# Designing a nanobody against the exodeoxyribonuclease 7 small subunit

The target is the exodeoxyribonuclease 7 small subunit from Bacillales.

Target sequence: MDKIELLTDDQINALAFEQAIERLENIVDRLESGNVPLEIAIDLFQEGMKLAKRCHKKLENIELKIETLLEEDGEIIKKPFEYEELHKE

Starting nanobody, numbered sequentially along its chain: QVQLVESGGGLVQAGGSLRLSCAASGRSISTLDMGWFRQAPGKEREFVAAILWIDGSTYYADSVKGRFTISRDNAKNTVYLQMNSLKPEDTAVYYCAALIVTLTLDFPEEAFDYWGQGTQVTVSS

Co-folded model of the target and the binder:
């Protein structure tokens, strides 16, 4: 067992939201099983952190899209987000 | 929990072909690595083939390379093993298996998280 197959940053960044969530759940399930050597568990935890950041970013984009739509339907809405992120999709 | 059910086994003459199916239920296989193992009478279960979810990479035991093809259809939640140019040595119970996280590319049987009940393939000469 000389190598572990982890997702690359490019693969993580290309995931659809649902795939990222499912992969994160798979990692959590694997770590909870307790069958993973410590060094491998650290690598999986780091991948899990990257996946969580990916999921968070996708949710922020959705929230910005919703707020933009609400502004078009109403004139005054308090905004927690930057408009530039809506155009990254 | 994933439930795996194999089908498509049977009796076939040497040189023939069979296609095995593995229907998954309980959860999507779209983020699971999938594989096939087989166990001949009096032998230990051995790796046959695997397919990774992330890039579709496939891996085969040397004994089946060029004759067997693993594939997946995520929309049907199903994995296939196309077996061509069958030999009597391919006679075995074939098992579908799933990995939630692949740790090594040698696919030891102990690493797989879910298993089907198996389907018999018999190749007569």

Every structure and every effect of a sequence change described here is a computed prediction, not a measurement.

## 1. Thr102Asp/Thr104Ile

Each mutant is compared with the template, the best design so far, initially the starting nanobody. In the binder's CDR3, Thr102 grazes target Ile4 and Glu5, and Thr104 grazes target Met1. Thr102Asp/Thr104Ile is expected to lower affinity sharply. No reliable complex emerges. An aspartate beside the target's Glu5 might be repelled, though the two swaps cannot be separated.

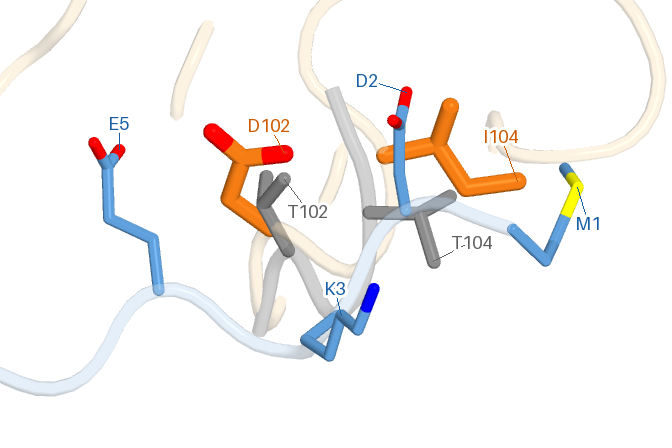
Thr102Asp/Thr104Ile near target Met1, Lys3 and Glu5, with old side chains gray, new ones orange and target residues blue. Each close-up shows one of several predicted models, with close polar atoms joined by dashes; the discussion ignores those that don't recur across predictions.

## 2. Ser30Arg/Ile54Val/Thr102Ile

The binder's Ser30 (CDR1) brushes target Glu22, its Ile54 (CDR2) rests against target Leu7 and Gln11, and its Thr102 lies near target Ile4 and Glu5. With these three swaps, predicted binding drops steeply. The binder's placement becomes uncertain, so no contact identifies the cause.

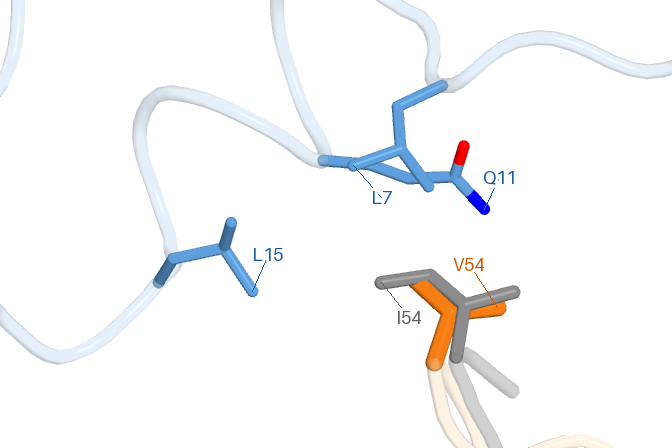
Ile54Val beside target Leu7, Gln11 and Leu15.

## 3. Thr104Asp/Asp113Leu

Consider two CDR3 residues at the rim: Thr104, by target Met1, and Asp113, by target Arg30. Relative to the template, this mutant's predicted affinity is lowered. Its pose is unreliable, but removing a negative charge near the target's arginine could plausibly cost some attraction.

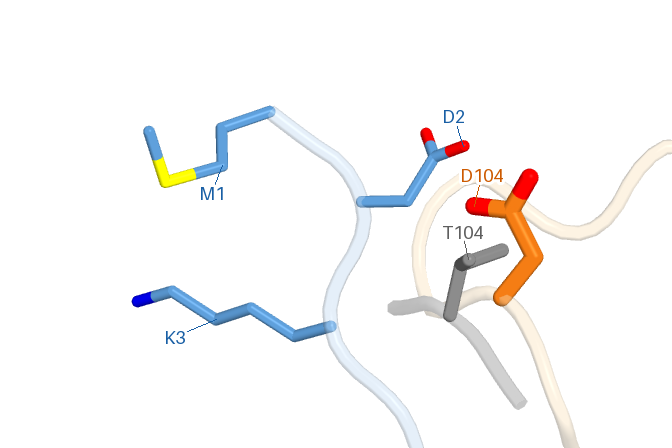
Thr104Asp near target Met1, Asp2 and Lys3.

## 4. Ser28Tyr/Thr31Arg

In CDR1, Ser28 only skims target Glu22. Its neighbor Thr31 sits against target Gln19 and Glu22, hydrogen-bonds to Glu22, and makes a backbone hydrogen bond to target Asn26. Adding Ser28Tyr/Thr31Arg should make predicted binding much weaker. The complex is poorly defined. Arginine complements glutamate in charge, but may be too long for the place threonine fills.

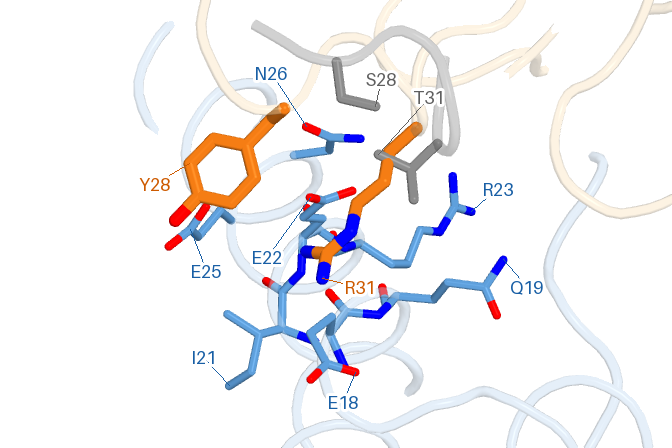
Ser28Tyr/Thr31Arg laid onto the template's pose, near target Gln19, Glu22 and Asn26.

## 5. Leu32Tyr/Thr102His

Binder Leu32, in CDR1, lightly contacts target Asn26, while binder Thr102 lightly contacts target Ile4 and Glu5. Putting aromatic rings at both positions is expected to reduce affinity greatly. No dependable arrangement is found. Crowding is one possibility, since a light contact need not mean spare room.

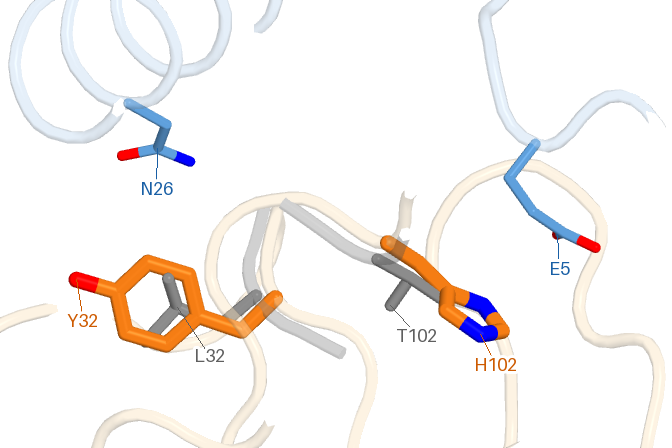
Leu32Tyr/Thr102His near target Glu5 and Asn26.

## 6. Trp53Asn/Thr104Asp/Asp113Tyr

The binder's Trp53, in CDR2, covers target Leu7, Leu15 and Arg23. Its Thr104 and Asp113 just reach target Met1 and Arg30, respectively. For this triple swap, computed binding goes far down, leaving no trustworthy pose. Asparagine cannot cover two leucines as tryptophan does, which makes it a reasonable but unproven suspect.

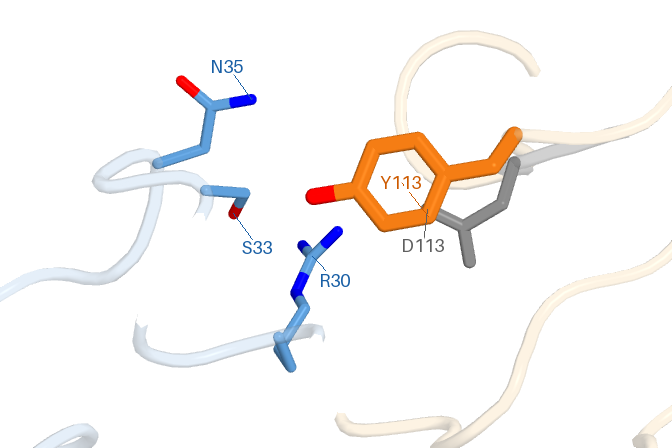
Asp113Tyr laid onto the template's pose, near target Arg30, Ser33 and Asn35.

## 7. Ile100Gln/Val101Tyr

Consider the hydrophobic pair in CDR3. Ile100 lies against target Asn26, Asp29 and Arg30, and Val101 against target Asn26, Ile27 and Arg30. With both swapped, modelled affinity falls below the template's, and the docking is uncertain. This face of the target helix may prefer aliphatic side chains to a polar amide or a large ring.

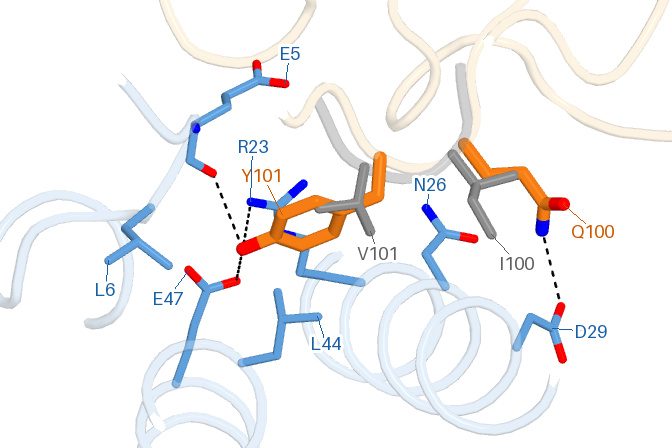
Ile100Gln/Val101Tyr among target Arg23, Asn26, Asp29 and Leu44.

## 8. Leu99Val/Ile100Ser/Ala111Leu

Within CDR3, Leu99 has no lasting target contact, Ile100 leans on target Asn26, Asp29 and Arg30, and Ala111 grazes that arginine. Making these swaps should weaken predicted binding considerably. The binder finds no convincing position. Serine offers little of isoleucine's nonpolar surface, though the other swaps may contribute.

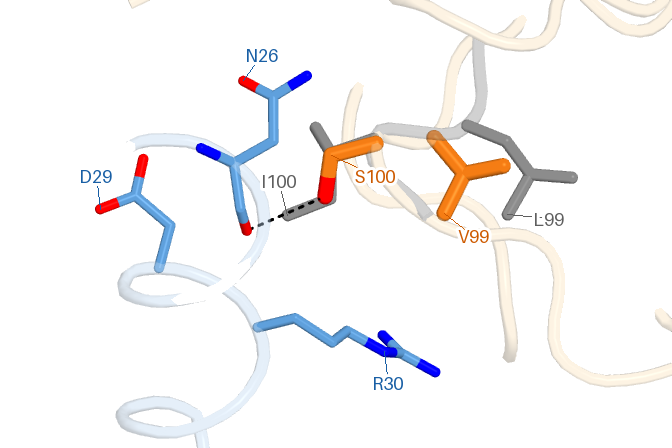
Leu99Val/Ile100Ser near target Asn26, Asp29 and Arg30.

## 9. Arg27Lys/Thr104Asp

The binder's Arg27, in CDR1, hydrogen-bonds to target Asn26, and its Thr104 brushes target Met1. Arg27Lys/Thr104Asp is expected to raise affinity, and this mutant becomes the template.

Lys27 keeps the hydrogen bond, and Asp104 sits lightly by target Lys3, an opposite charge. Binder Leu105 moves from target Glu5 to Lys3, while binder Thr102 gains a backbone-to-backbone hydrogen bond with Glu5. That pairing may explain the gain, despite binder Asp33 now approaching the like-charged Glu5. Thr104Asp also appeared in mutants 3 and 6, so their losses may reflect its companions.

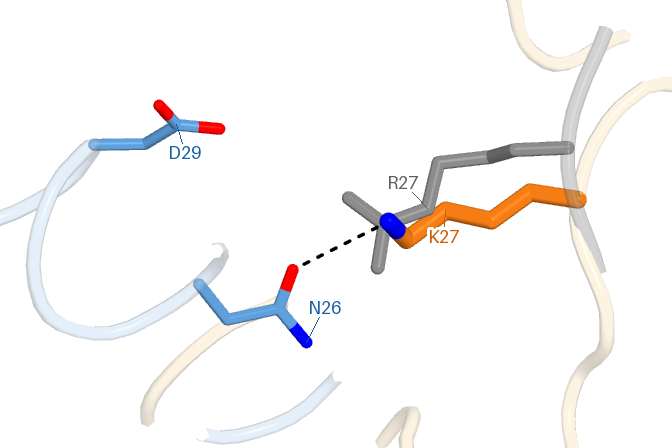
Arg27Lys beside target Asn26 and Asp29.

## 10. Thr102Asp/Leu103Val

Binder Thr102 now pairs its backbone with target Glu5, and binder Leu103 nestles against target Ile4, Arg30 and Val36. With Thr102Asp/Leu103Val, predicted binding goes down heavily, and no secure pose remains. As in mutant 1, aspartate may clash in charge with Glu5. The shorter valine could also lose packing.

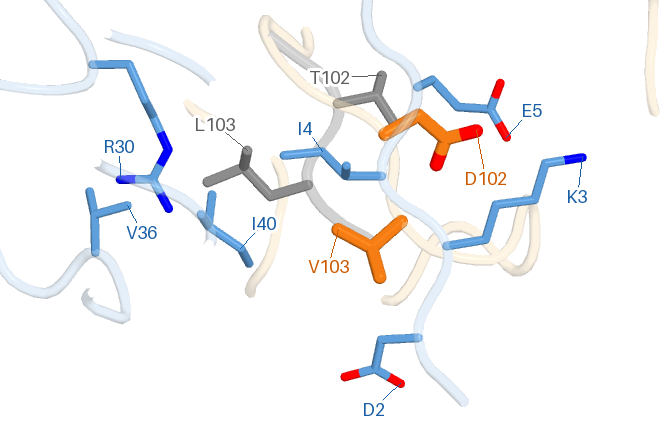
Thr102Asp/Leu103Val near target Ile4, Glu5, Arg30 and Val36.

## 11. Leu32Ala/Ile54Val

Consider trimming two binder residues: Leu32, which skims target Asn26, and Ile54, which meets target Glu5, Leu7 and Gln11. Relative to the template, predicted affinity is reduced. Val54 keeps the same partners, while Ala32 has no consistent contact. These small changes explain little, although position 32 might help support the binder's own loops.

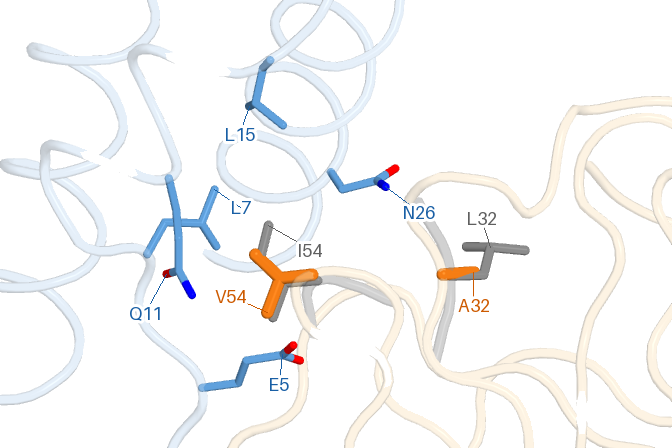
Leu32Ala/Ile54Val near target Leu7, Gln11 and Asn26.

## 12. Lys27Arg/Leu52Arg

Binder Lys27 hydrogen-bonds to target Asn26, and binder Leu52, in CDR2, rests on target Glu5. Introducing arginine at both should make modelled binding weaker.

Arg27 keeps the hydrogen bond and adds a salt bridge to target Asp29, but Arg52 hardly reaches Glu5. Binder Thr102 loses its backbone pairing with Glu5, and binder Leu103 leaves target Arg30. These losses may outweigh the salt bridge and new CDR1 hydrogen bonds to target Glu22 and Asn26.

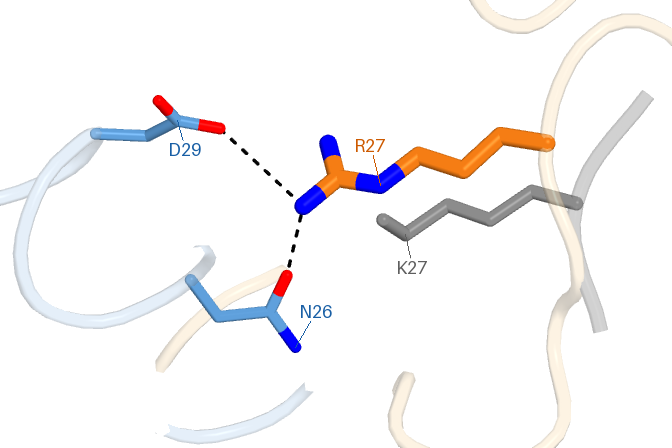
Lys27Arg beside target Asn26 and Asp29.

## 13. Ile100Leu/Ala111Tyr

In the template's CDR3, Ile100 contacts target Asn26 and Arg30, and Ala111 just touches that arginine. Ile100Leu/Ala111Tyr is expected to increase affinity, and both swaps are carried forward.

Leu100 also reaches target Asp29, while Tyr111 brushes target Arg30, Asn35 and Pro37. Binder Val101 trades target Asn26 for the hydrophobic Leu44, and binder Thr31 gains a hydrogen bond to Asn26. Leucine stays nonpolar, unlike the earlier glutamine and serine, and may seat the loop better, but neither swap is tested alone.

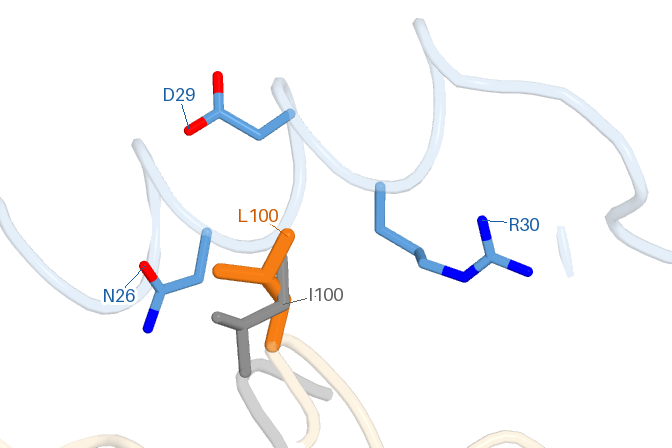
Ile100Leu against target Asn26, Asp29 and Arg30.

## 14. Val101Trp/Leu105Tyr

Binder Val101 sits among target Ile27, Arg30 and Leu44, and binder Leu105 lies along target Lys3. With these aromatic swaps, computed binding goes down sharply. The complex cannot be placed with confidence. Together with the tyrosine in mutant 7, this suggests that position 101 lacks room for a ring.

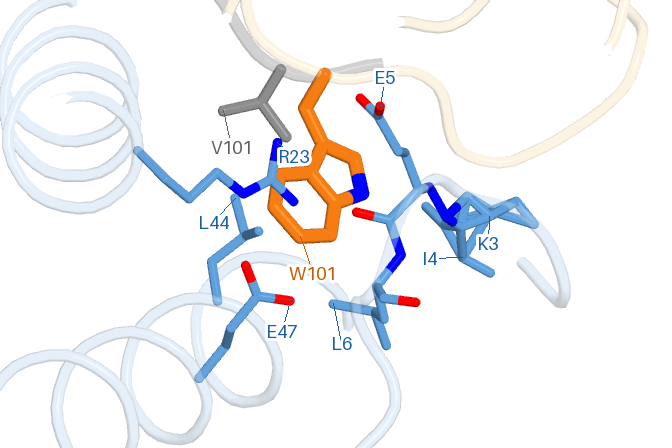
Val101Trp laid onto the template's pose, near target Ile4, Arg23 and Leu44.

## 15. Leu32Met/Leu105Asp

Consider two binder leucines: Leu32 at the edge of target Asn26, and Leu105 against target Lys3. This mutant's predicted affinity is far below the template's.

Met32 still grazes Asn26, and Asp105 makes no stable contact. Binder Val101 shifts from target Ile27 to Ile4, and binder Ile54 loses target Gln11. Binder Lys27 gains a salt bridge to target Asp29. These mixed changes do not clearly explain so large a drop.

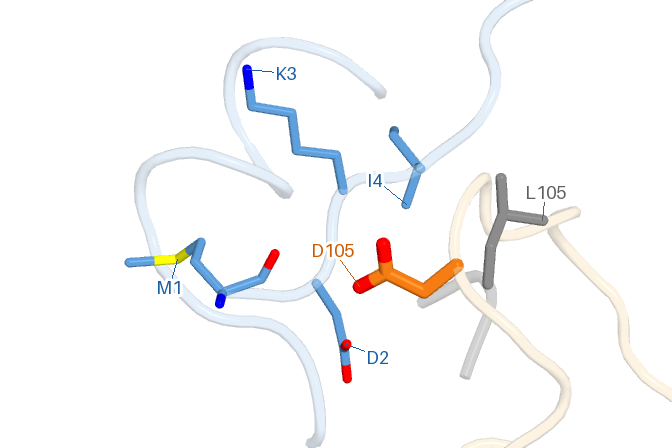
Leu105Asp near target Met1, Asp2, Lys3 and Ile4.

## 16. Leu32Met/Val101Ile/Thr102Ser

Binder Leu32 skims target Asn26, and binder Val101 contacts target Ile27, Arg30 and Leu44. Binder Thr102 both packs against target Glu5 and hydrogen-bonds to it through the backbone. Adding these three swaps should make predicted binding much weaker.

Ile101 extends to target Arg23 and Asn26, but Met32 drifts off the target and binder Thr31 loses a hydrogen bond to Asn26. Ser102 retains only the backbone pairing, perhaps for want of threonine's methyl group. Leu32Met, shared with mutant 15, is also suspect.

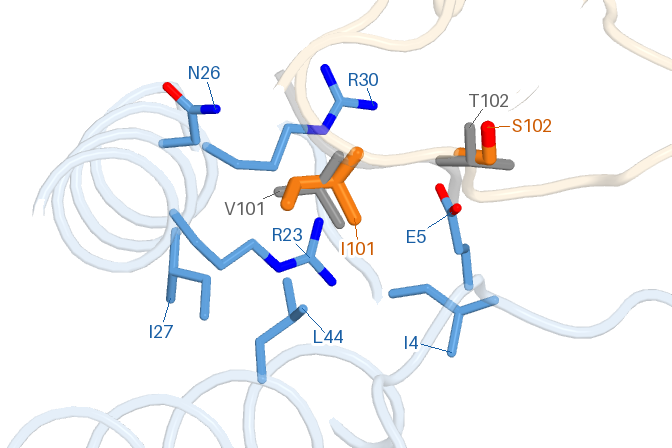
Val101Ile/Thr102Ser near target Glu5, Ile27, Arg30 and Leu44.

## 17. Leu100Pro/Thr102Gln

The binder's Leu100 spans target Asn26, Asp29 and Arg30, while its Thr102 holds target Glu5. Leu100Pro/Thr102Gln is expected to lower affinity substantially.

Pro100 keeps Asn26 and makes a backbone hydrogen bond to target Arg23, but gives up Asp29 and Arg30. Gln102 loses the bonds to Glu5 and merely brushes target Lys3, Ile4 and Glu5. Loosening both attachments probably accounts for the fall.

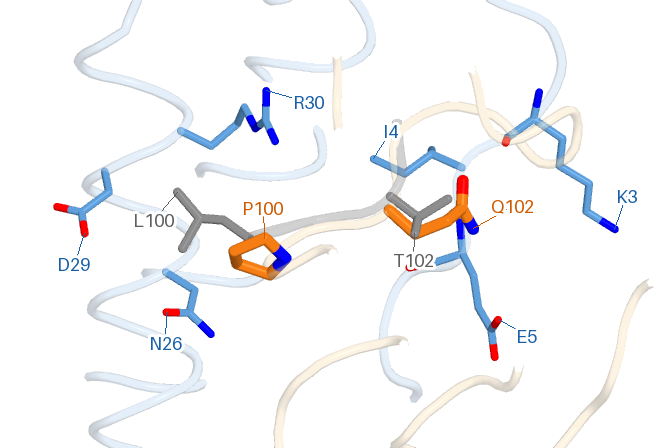
Leu100Pro/Thr102Gln near target Glu5, Asn26, Asp29 and Arg30.

## 18. Val101Ile/Asp104Pro/Leu105Asp

In CDR3, Val101 touches target Ile27, Arg30 and Leu44, Asp104 now rests on target Met1, and Leu105 on target Lys3. With all three swapped, predicted binding goes up, and this mutant becomes the template.

Ile101 adds target Ile4 to its partners, and Pro104 settles against target Lys3 and Ile4, while Asp105 has no persistent contact. Binder Lys27 forms a salt bridge with target Asp29, and binder Leu100 a backbone hydrogen bond to target Arg23. Binder Asp33 leaves the like-charged target Glu5, though binder Trp53 loses Arg23.

Fuller nonpolar packing and a loop stiffened by proline may be responsible. Val101Ile and Leu105Asp each appeared in a losing mutant alongside Leu32Met, which adds to the suspicion of that methionine without proving it.

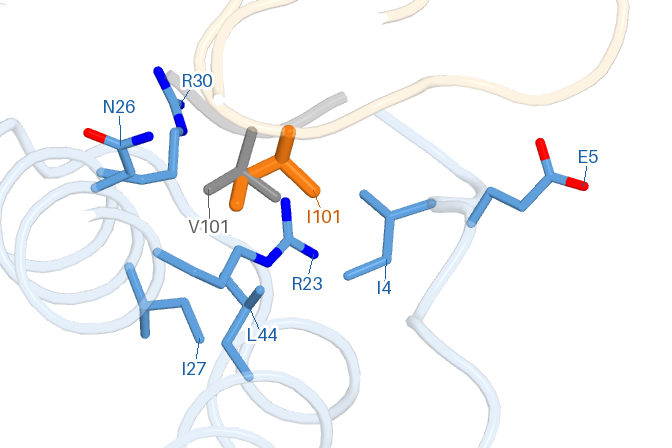
Val101Ile among target Ile4, Ile27, Arg30 and Leu44.

## 19. Ser28Pro/Ser30Arg/Thr31Leu

Consider CDR1 again. Ser28 grazes target Glu22, and Ser30 now hydrogen-bonds to it. Thr31 lies against target Gln19 and Glu22 and hydrogen-bonds to Glu22 and Asn26. Relative to the template, this mutant's predicted affinity is greatly lowered, with no well-defined pose. Removing the hydroxyls at positions 30 and 31 likely dismantles that network, and proline may distort the loop.

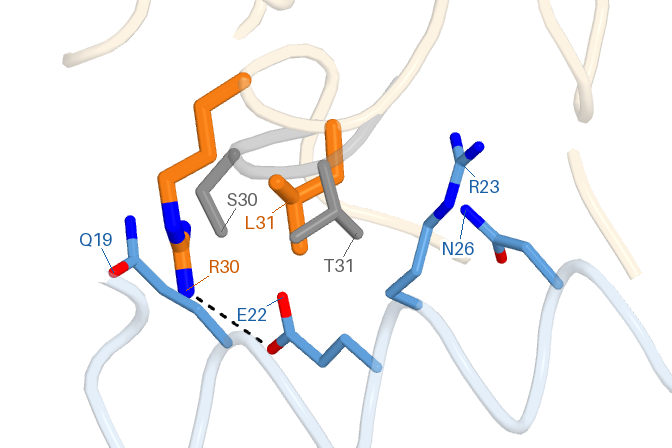
Ser30Arg/Thr31Leu near target Gln19, Glu22, Arg23 and Asn26.

## What the predictions favor

The best design is mutant 18, which differs from the start by Arg27Lys/Ile100Leu/Val101Ile/Thr104Pro/Leu105Asp/Ala111Tyr. It is predicted to bind far better than the start, with a confidently modelled interface.

Its sequence: QVQLVESGGGLVQAGGSLRLSCAASGKSISTLDMGWFRQAPGKEREFVAAILWIDGSTYYADSVKGRFTISRDNAKNTVYLQMNSLKPEDTAVYYCAALLITLPDDFPEEYFDYWGQGTQVTVSS

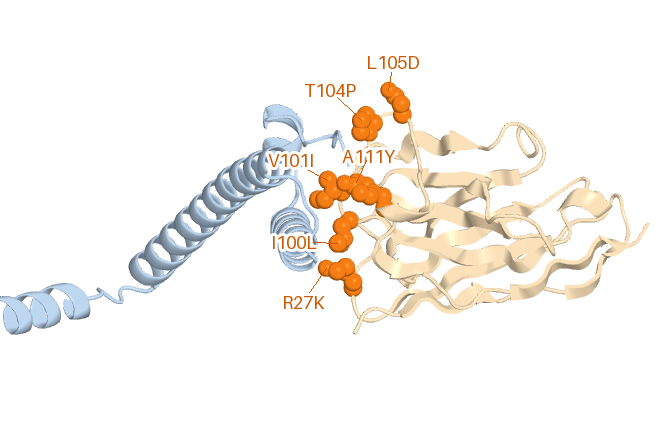
The final complex, with the target pale blue, the binder pale orange and side chains that differ from the start as orange spheres.

The predictions favor medium-sized aliphatic side chains at the center of CDR3. Binder Leu100 covers target Asn26, Asp29 and Arg30, and binder Ile101 fits among target Ile4, Ile27, Arg30 and Leu44. Along the target's N-terminal loop, the binder's Thr102 pairs with Glu5, its Pro104 meets Lys3 and Ile4, and its Leu103 and Tyr111 contact Met1. In CDR2, the hydrophobic Trp53 and Ile54 cover target Leu7, reaching target Leu15 and Gln11, respectively.

The polar side of the target helix appears to want small hydrogen-bonding residues, with binder Ser30 and Thr31 at target Glu22 and Thr31 also at Asn26. Complementary charges complete the interface: binder Lys27 with target Asp29, and binder Asp113 with target Arg30.

Because every mutant combines swaps, the warnings are inferences. The predictions disfavor rings at binder position 101, polar residues or proline at 100, long side chains at 30 and 31, and removal of Trp53 or Asp113. Every mutant that replaces binder Leu32 or Thr102 fares worse, so both are best kept, even though they begin with only light contacts.